# Shaping a minibinder against a Moraxella fumarylacetoacetate hydrolase family protein

The starting design is a 64-residue minibinder that lays two helices and a trailing loop across its target, a fumarylacetoacetate hydrolase family protein from Moraxella. All structures and binding outcomes here are computed predictions, and none comes from an experiment.

Target sequence: MKHVIFKDGSTAPVNNIYCIGRSYAEHISELGNVPTGEPLVFLKPTTALSTDDTLRLPNYSEDIHHEVELVIYISEDVADDRTPDLSCILGYGIGLDLTARDIQNALKAKGMPWTTAKGFRDGAWLSILTKGIPTTHQISLTVNGDIRQDDSTDKLLFDMTYQLNFLHEKFGLRQGDIIYTGTPKGVSRLVSGDTLIARLDAESYTIHIA

Starting binder: MTERERLTQRLEELIQEFDAVIEANREQGSEEKAAAIQSLKVQMISVLAQIEQVALENGEEVGF

Here is the predicted structure of the unmutated complex.
Amino acid sequence: MKHVIFKDGSTAPVNNIYCIGRSYAEHISELGNVPTGEPLVFLKPTTALSTDDTLRLPNYSEDIHHEVELVIYISEDVADDRTPDLSCILGYGIGLDLTARDIQNALKAKGMPWTTAKGFRDGAWLSILTKGIPTTHQISLTVNGDIRQDDSTDKLLFDMTYQLNFLHEKFGLRQGDIIYTGTPKGVSRLVSGDTLIARLDAESYTIHIA
Amino acid sequence: MTERERLTQRLEELIQEFDAVIEANREQGSEEKAAAIQSLKVQMISVLAQIEQVALENGEEVGF
Repeated sequence: MKHVIFKDGSTAPVNNIYCIGRSYAEHISELGNVPTGEPLVFLKPTTALSTDDTLRLPNYSEDIHHEVELVIYISEDVADDRTPDLSCILGYGIGLDLTARDIQNALKAKGMPWTTAKGFRDGAWLSILTKGIPTTHQISLTVNGDIRQDDSTDKLLFDMTYQLNFLHEKFGLRQGDIIYTGTPKGVSRLVSGDTLIARLDAESYTIHIA
Repeated sequence: MTERERLTQRLEELIQEFDAVIEANREQGSEEKAAAIQSLKVQMISVLAQIEQVALENGEEVGF
């Protein structure tokens, strides 16, 4: 059973790992594929979750990309007839939605599910979590000292309330679900030996790619 | 200009306005700017849904 870790030292089990794609509004150039009126959603197996400071990339991809994201943890089961709101969030942190871009592009070309491009071991990195409801947060990622992603969650087109309602309507939110809320622009390739710094506001987390 | 092209142009205009209001709100926030941001999100979501509908009617690939 995988767990998240809160700053107060408590832990809690992970249920589903939901990931939201195309939730930041600034990428008109990505409309080479026709956009949708809904966020893109996929899941990662819980075995993808890592809270370690060292990640191992899968050997069957040569094109693993980072995607830095605000991540939220759901506090309790939401009754099927209830409309969820931000009070359903127990805590939040910063995460990496690692993506095998070469595999994802091949799957996209065939209209196939992205599970093998997203669900690999260490593909869902997550920081220690802050208990509380997130607000507008700054998120960034540096790789080897270079800023690659740097934006804030007020640019979420499909904001957290929208995502909670969408996921609950489609799937039913349950205690222990975590949601990777999407990534801003600036994704790039990672290689063995890279040192990443993920930032959530003033908090920094160093991650090493083995 | 096709309907798909008109909607895409409208989306681009909304994104530019959204980015501008976001930047202004970061520099000096107000309730009026926060409300404008929410209104722009609603408008962009509506236009995205319209683009998708037109694309599907034309037999275009959607959602990737």

The binder's first helix sets I15, F18 and I22 against a surface formed by target A25, D154 and K155, with binder D19 and R26 adding salt bridges. Its second helix runs from target L157 and F158 to the target loop spanning V34 to G37. The binder's tail follows that loop and ends near target W114.

Each variant is built on, and compared with, the parent sequence, meaning the best design so far.

## The polar edges and the tail

Binder D19, on the first helix, forms a salt bridge with target K155. What happens when D19E lengthens this acid by one carbon?

Predicted affinity increases, and D19E joins the parent sequence. The glutamate gives up the salt bridge and rests against target E26, close to a like charge. Binder R26 also loses a salt bridge to target D151, and binder K41 a hydrogen bond to the target backbone. These contacts do not explain the gain.

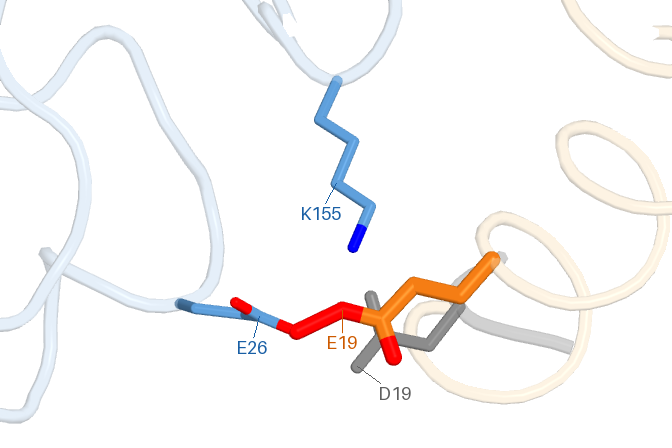
D19E is shown with the old side chain in gray, the new one in orange, and target E26 and K155 in blue. Only one of the repeated predictions is pictured each time, with dashes for its possible hydrogen bonds; the text goes by what most predictions agree on, which may be fewer bonds.

At the tip of the tail, binder F64 touches target L40, K108 and W114, while its backbone hydrogen-bonds to target R22. How does the larger ring of F64W fare?

Predicted affinity is essentially unchanged, so the parent keeps F64. Tryptophan meets target G21, R22, L40 and W114, and the backbone hydrogen bond shifts to target N33. The trade appears to be roughly even.

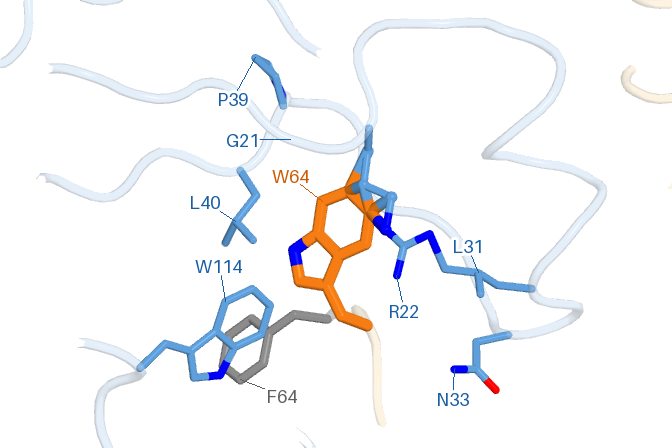
F64W is shown among target residues including R22, N33, L40 and W114.

Binder R26 hydrogen-bonds to target S152 and pairs with target D154, though it also lies near the positive target K155. What follows from R26N, which is shorter and neutral?

The substitution is predicted to impair binding. Asparagine makes no lasting contact with the target, which suggests that arginine's reach and salt bridge outweigh any repulsion from the lysine.

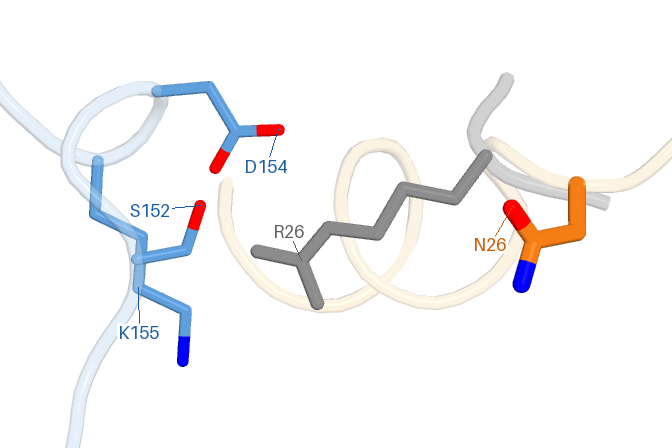
R26N appears beside target S152, D154 and K155.

Binder E19 lies against target E26, binder M44 against target L157, and binder E52 against target T36, with a hydrogen bond to the backbone of target G37. What does E19R/M44A/E52V do?

Predicted affinity decreases sharply, and the binder can no longer be placed reliably on the target. Alanine offers less nonpolar surface than methionine, and valine's side chain cannot hydrogen-bond, but the loss cannot be assigned to any one substitution.

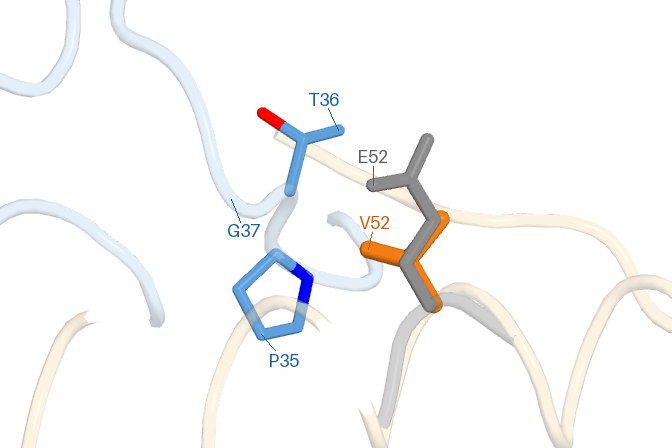
E52V is shown near target P35, T36 and G37, with the variant laid onto the parent's pose.

## The helices around target K155 and L157

On the first helix, binder I22 nestles against target D154 and K155. With charged neighbors like these, how does I22R perform?

Arginine here is predicted to impair binding. It keeps both neighbors and forms a salt bridge with target D154, but also brings positive charge close to target K155. That repulsion, along with the cost of drawing a charge out of water, may outweigh the new pairing.

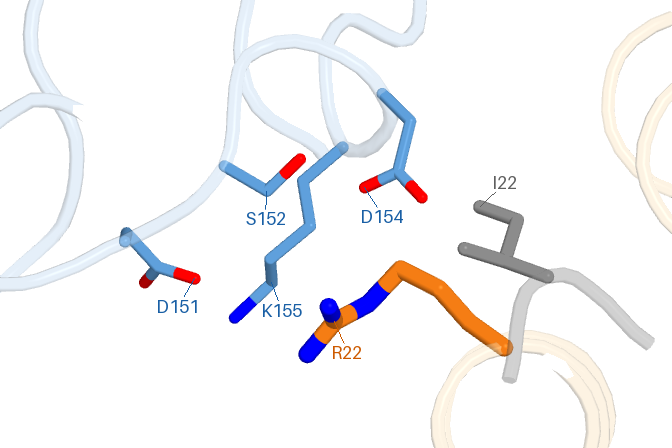
I22R is drawn with target D151, S152, D154 and K155.

On the second helix, binder K41 lies along target L157 and ends in a salt bridge with target D159. What if K41W puts an aromatic ring there?

A large decrease in predicted affinity follows, and the modelled complex is too uncertain for its contacts to be read. Tryptophan cannot supply the salt bridge, and its rigid bulk may also fit poorly where a flexible chain lies in the parent.

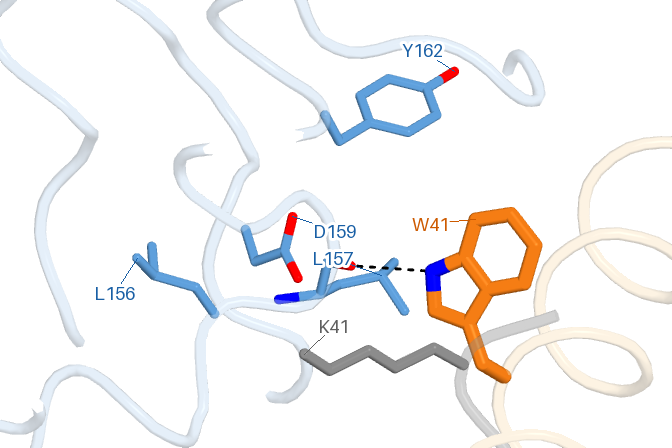
K41W is shown with target L156, L157, D159 and Y162.

Binder L11, early in the first helix, has no consistent contact with the target. Does L11F make a difference?

It is predicted to improve binding, and F11 is carried forward. The ring reaches target I28 and L157, probably linking nonpolar surfaces that leucine is too short to cover.

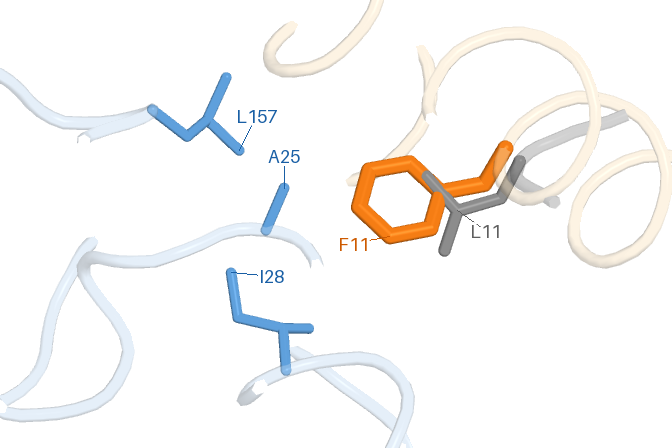
L11F appears with target A25, I28 and L157.

With binder F11 now touching target I28 and L157, what comes of F11I, which is still hydrophobic but branched?

Predicted affinity decreases, so F11 stays. Isoleucine holds on to target I28 but misses L157, and binder L48 loses touch with target F158. Since both leucine and isoleucine trail phenylalanine, the ring's size and shape seem to matter beyond hydrophobicity alone.

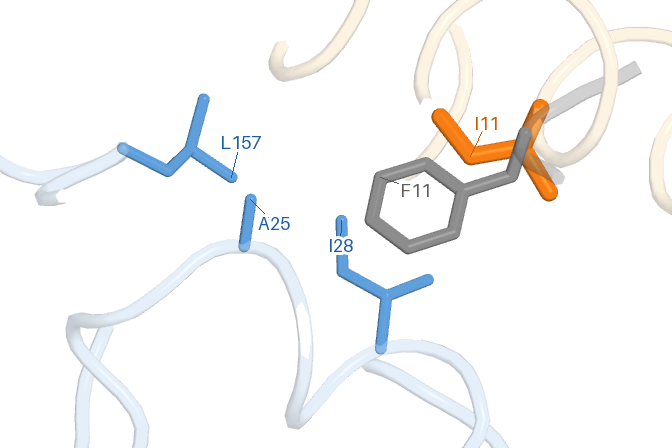
F11I appears with target A25, I28 and L157.

Binder R26 pairs with target D154, binder L48 sits among target I28, P35 and F158, and binder A49 only grazes target G37. How does R26M/L48M/A49V compare?

The combination is predicted to impair binding severely. Binder M26 finds no stable partner, M48 leaves target I28 to lie against target P35, T36, L157 and F158, and V49 remains marginal. Binder F11 also slips from target I28 and L157 toward A25. The missing salt bridge at position 26 plausibly contributes, as with R26N, but the substitutions cannot be separated.

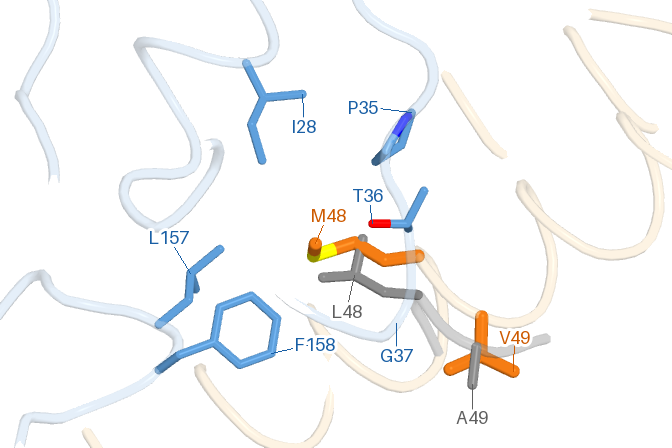
L48M and A49V are shown with target I28, P35, T36, G37, L157 and F158.

In the middle of the first helix, binder F18 rests on target A25 and K155. What is the effect of the smaller side chain in F18V?

Predicted affinity decreases steeply. Valine falls out of contact, and the salt bridges from binder R26 to target D154 and from binder K41 to target D159 disappear. The ring may therefore help seat both helices as well as supplying contacts of its own.

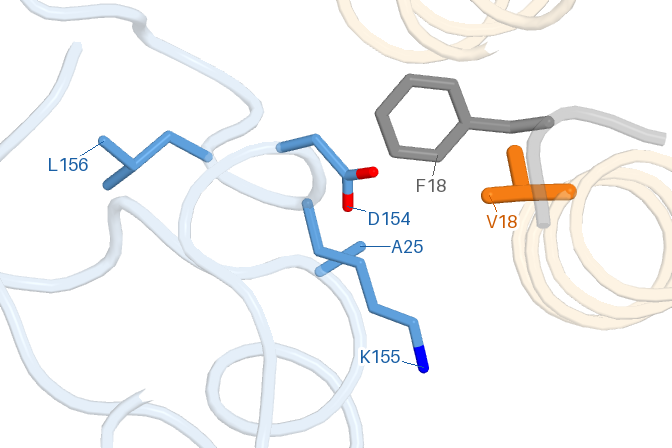
F18V is drawn beside target A25, D154, K155 and L156.

## The second helix and the loop beyond it

Binder E60, in the trailing loop, just brushes target V34. What does shortening it with E60D do?

Predicted binding stays about level, and the parent is retained. Aspartate makes no persistent target contact, consistent with a position that contributes little to the interface with either acid.

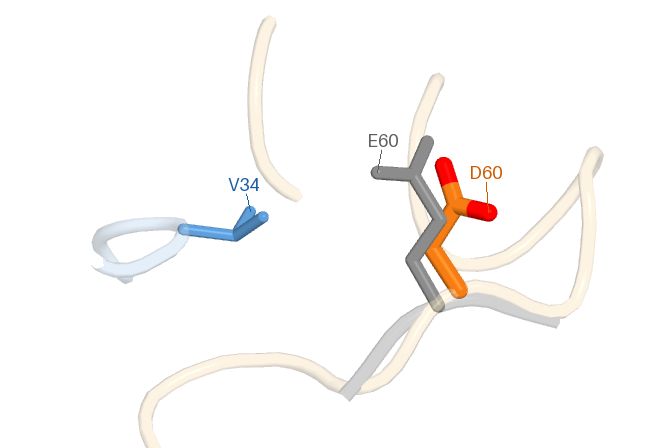
E60D is shown near target V34.

Binder M44 contacts target L157, binder L48 meets target I28, P35 and F158, and binder V62 leans on target V34 and T36. How does the more polar set M44Y/L48H/V62Q fare?

It is predicted to impair binding greatly, leaving no dependable picture of the complex. Placing polar groups against largely nonpolar surfaces is a likely cost, although altered shape could matter too, and no single substitution can be blamed.

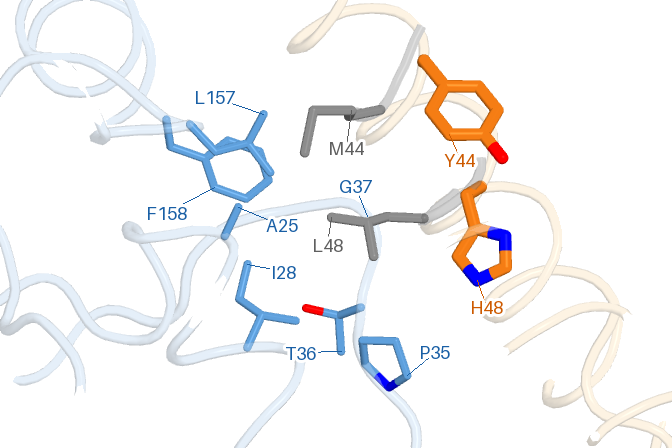
L48H and M44Y are laid onto the parent's pose near target residues including I28, P35, L157 and F158.

Binder K41 combines contact along target L157 with a salt bridge to target D159. What happens with the purely nonpolar K41L?

Predicted affinity decreases by a wide margin. Leucine still touches target L157 but cannot pair with D159, and binder I45 loses target Y162. New polar contacts from binder K33 to target T136 and D154 evidently do not compensate. Together with K41W, this suggests that lysine's charged tip is important.

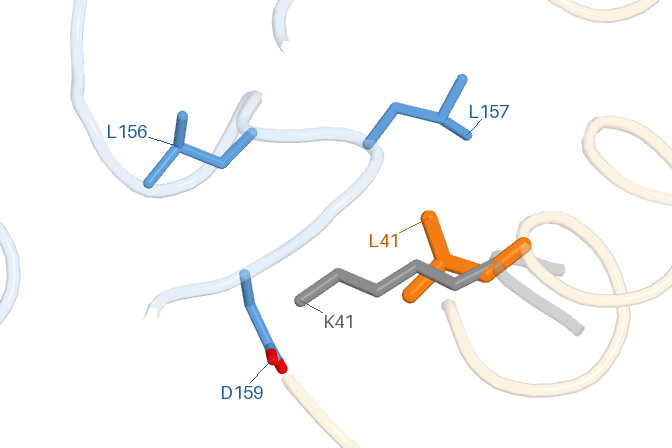
K41L appears with target L156, L157 and D159.

Binder E52 lies against target T36 and hydrogen-bonds to the backbone of target G37. How does E52D, the same charge on a shorter chain, compare?

The variant is predicted to impair binding strongly. Aspartate retains target T36 but loses the hydrogen bond, and the backbone of binder F64 lets go of target N33. Hydrogen bonds depend closely on distance and angle, so glutamate's extra carbon probably provides the necessary reach.

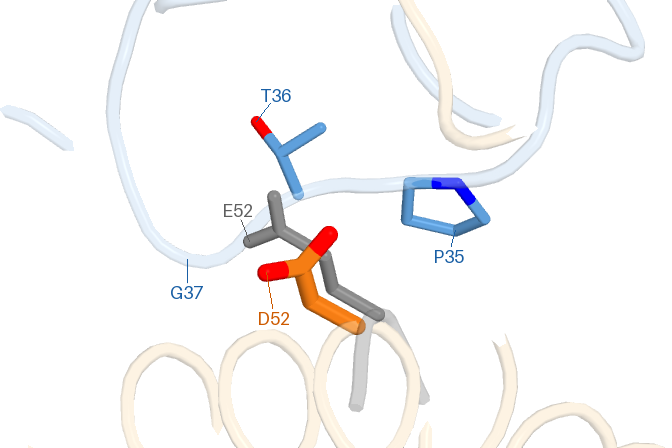
E52D is shown against target P35, T36 and G37.

## Across both helices and the tail

Binder E19 now touches target K155 while lying near the like charge of target E26. Binder A49 skims target G37, and binder F64 contacts target W114, with a backbone hydrogen bond to target N33. What results from E19L/A49S/F64L?

Predicted affinity increases, and all three substitutions enter the parent sequence. Binder L19 lies against target E26 and K155, S49 stays at the fringe, and L64 keeps the backbone bond while giving up target W114. Relief of charge repulsion at position 19 is a reasonable explanation, but no variant isolates it.

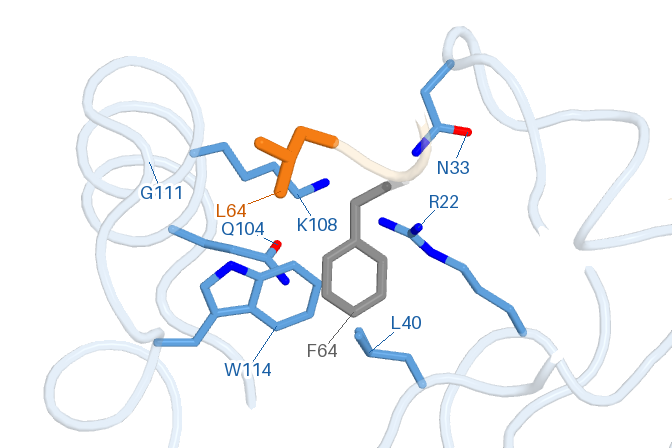
F64L is drawn among target residues including R22, N33, L40, K108 and W114.

The ring of binder F18 sits against target A25 and K155. What does adding a hydroxyl through F18Y bring?

Predicted affinity decreases, and the parent keeps F18. Tyrosine hydrogen-bonds to the backbone of target K155 and L156 and still touches K155, but loses target A25. The new bonds may merely replace bonds to water, leaving the lost nonpolar contact as a net cost.

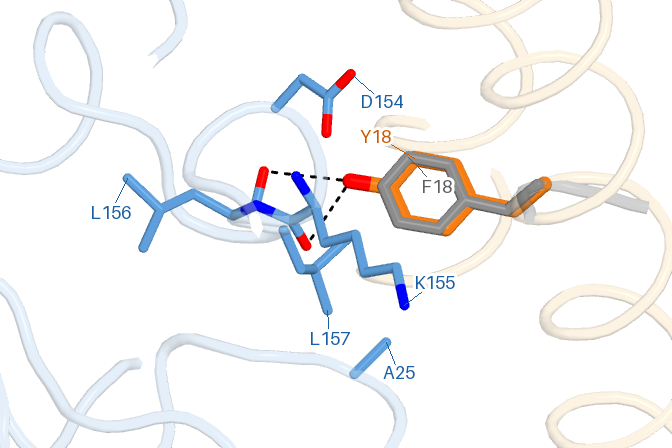
F18Y is shown with target A25, D154, K155, L156 and L157.

Binder E52 still touches target T36 and bonds to the backbone of target G37. What if E52F exchanges the acid for a large nonpolar ring?

This is predicted to impair binding, so E52 remains. Phenylalanine keeps the contact with target T36 but lacks the hydrogen bond, while binder A55 gains contact with target V34. The loss is milder than with E52D, perhaps because nonpolar contact partly makes up for the missing bond.

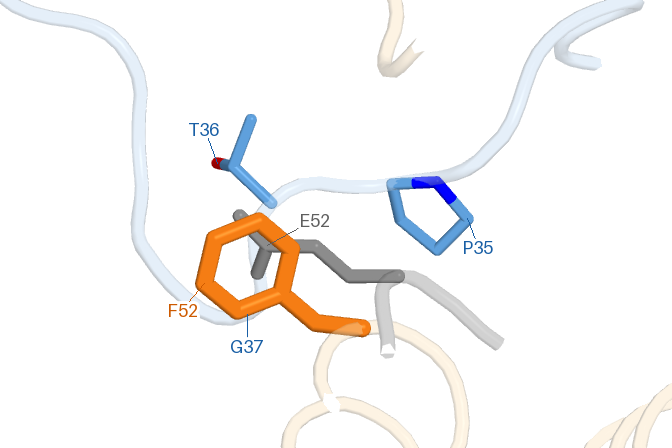
E52F is shown against target P35, T36 and G37.

## The interface as a whole

The best design of the series differs from the start by L11F/D19L/A49S/F64L, with position 19 passing through glutamate on the way. Its predicted affinity is far higher than that of the starting design, and its interface is modelled with confidence.

Best binder: MTERERLTQRFEELIQEFLAVIEANREQGSEEKAAAIQSLKVQMISVLSQIEQVALENGEEVGL

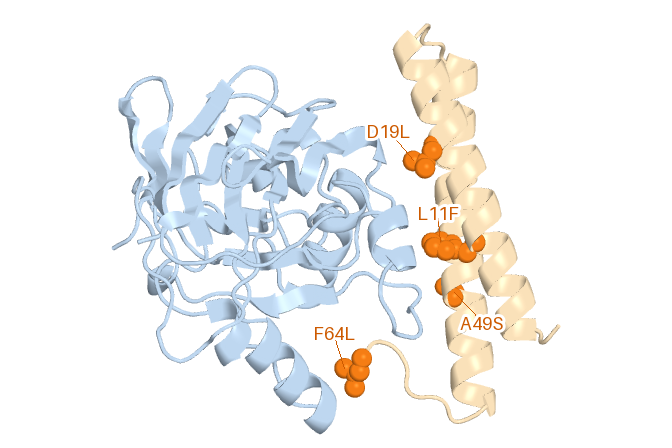
The whole final complex is shown with the target in pale blue, the binder in pale orange, and the side chains that differ from the start as orange spheres.

Against this target, the predictions favor a nonpolar center built on phenylalanines at binder positions 11 and 18, the first spanning target I28 and L157 and the second resting on target A25 and K155. Binder I22, M44, I45, L48 and V62 extend that surface, though of these only I22 is varied alone. Around it, the predictions favor long polar side chains: binder R26 for target D154, binder K41 for target D159, and binder E52 for the backbone of target G37.

Binder positions 60 and 64 appear more forgiving, and leucine at 19 is favored in company with S49 and L64. The predictions argue against smaller aliphatic residues at binder positions 11 and 18, a hydroxyl at 18, arginine at 22, and making 44, 48 and 62 more polar together. They also disfavor removing the positive charge at 26 or 41, and shortening the glutamate at 52 or exchanging it for a nonpolar residue.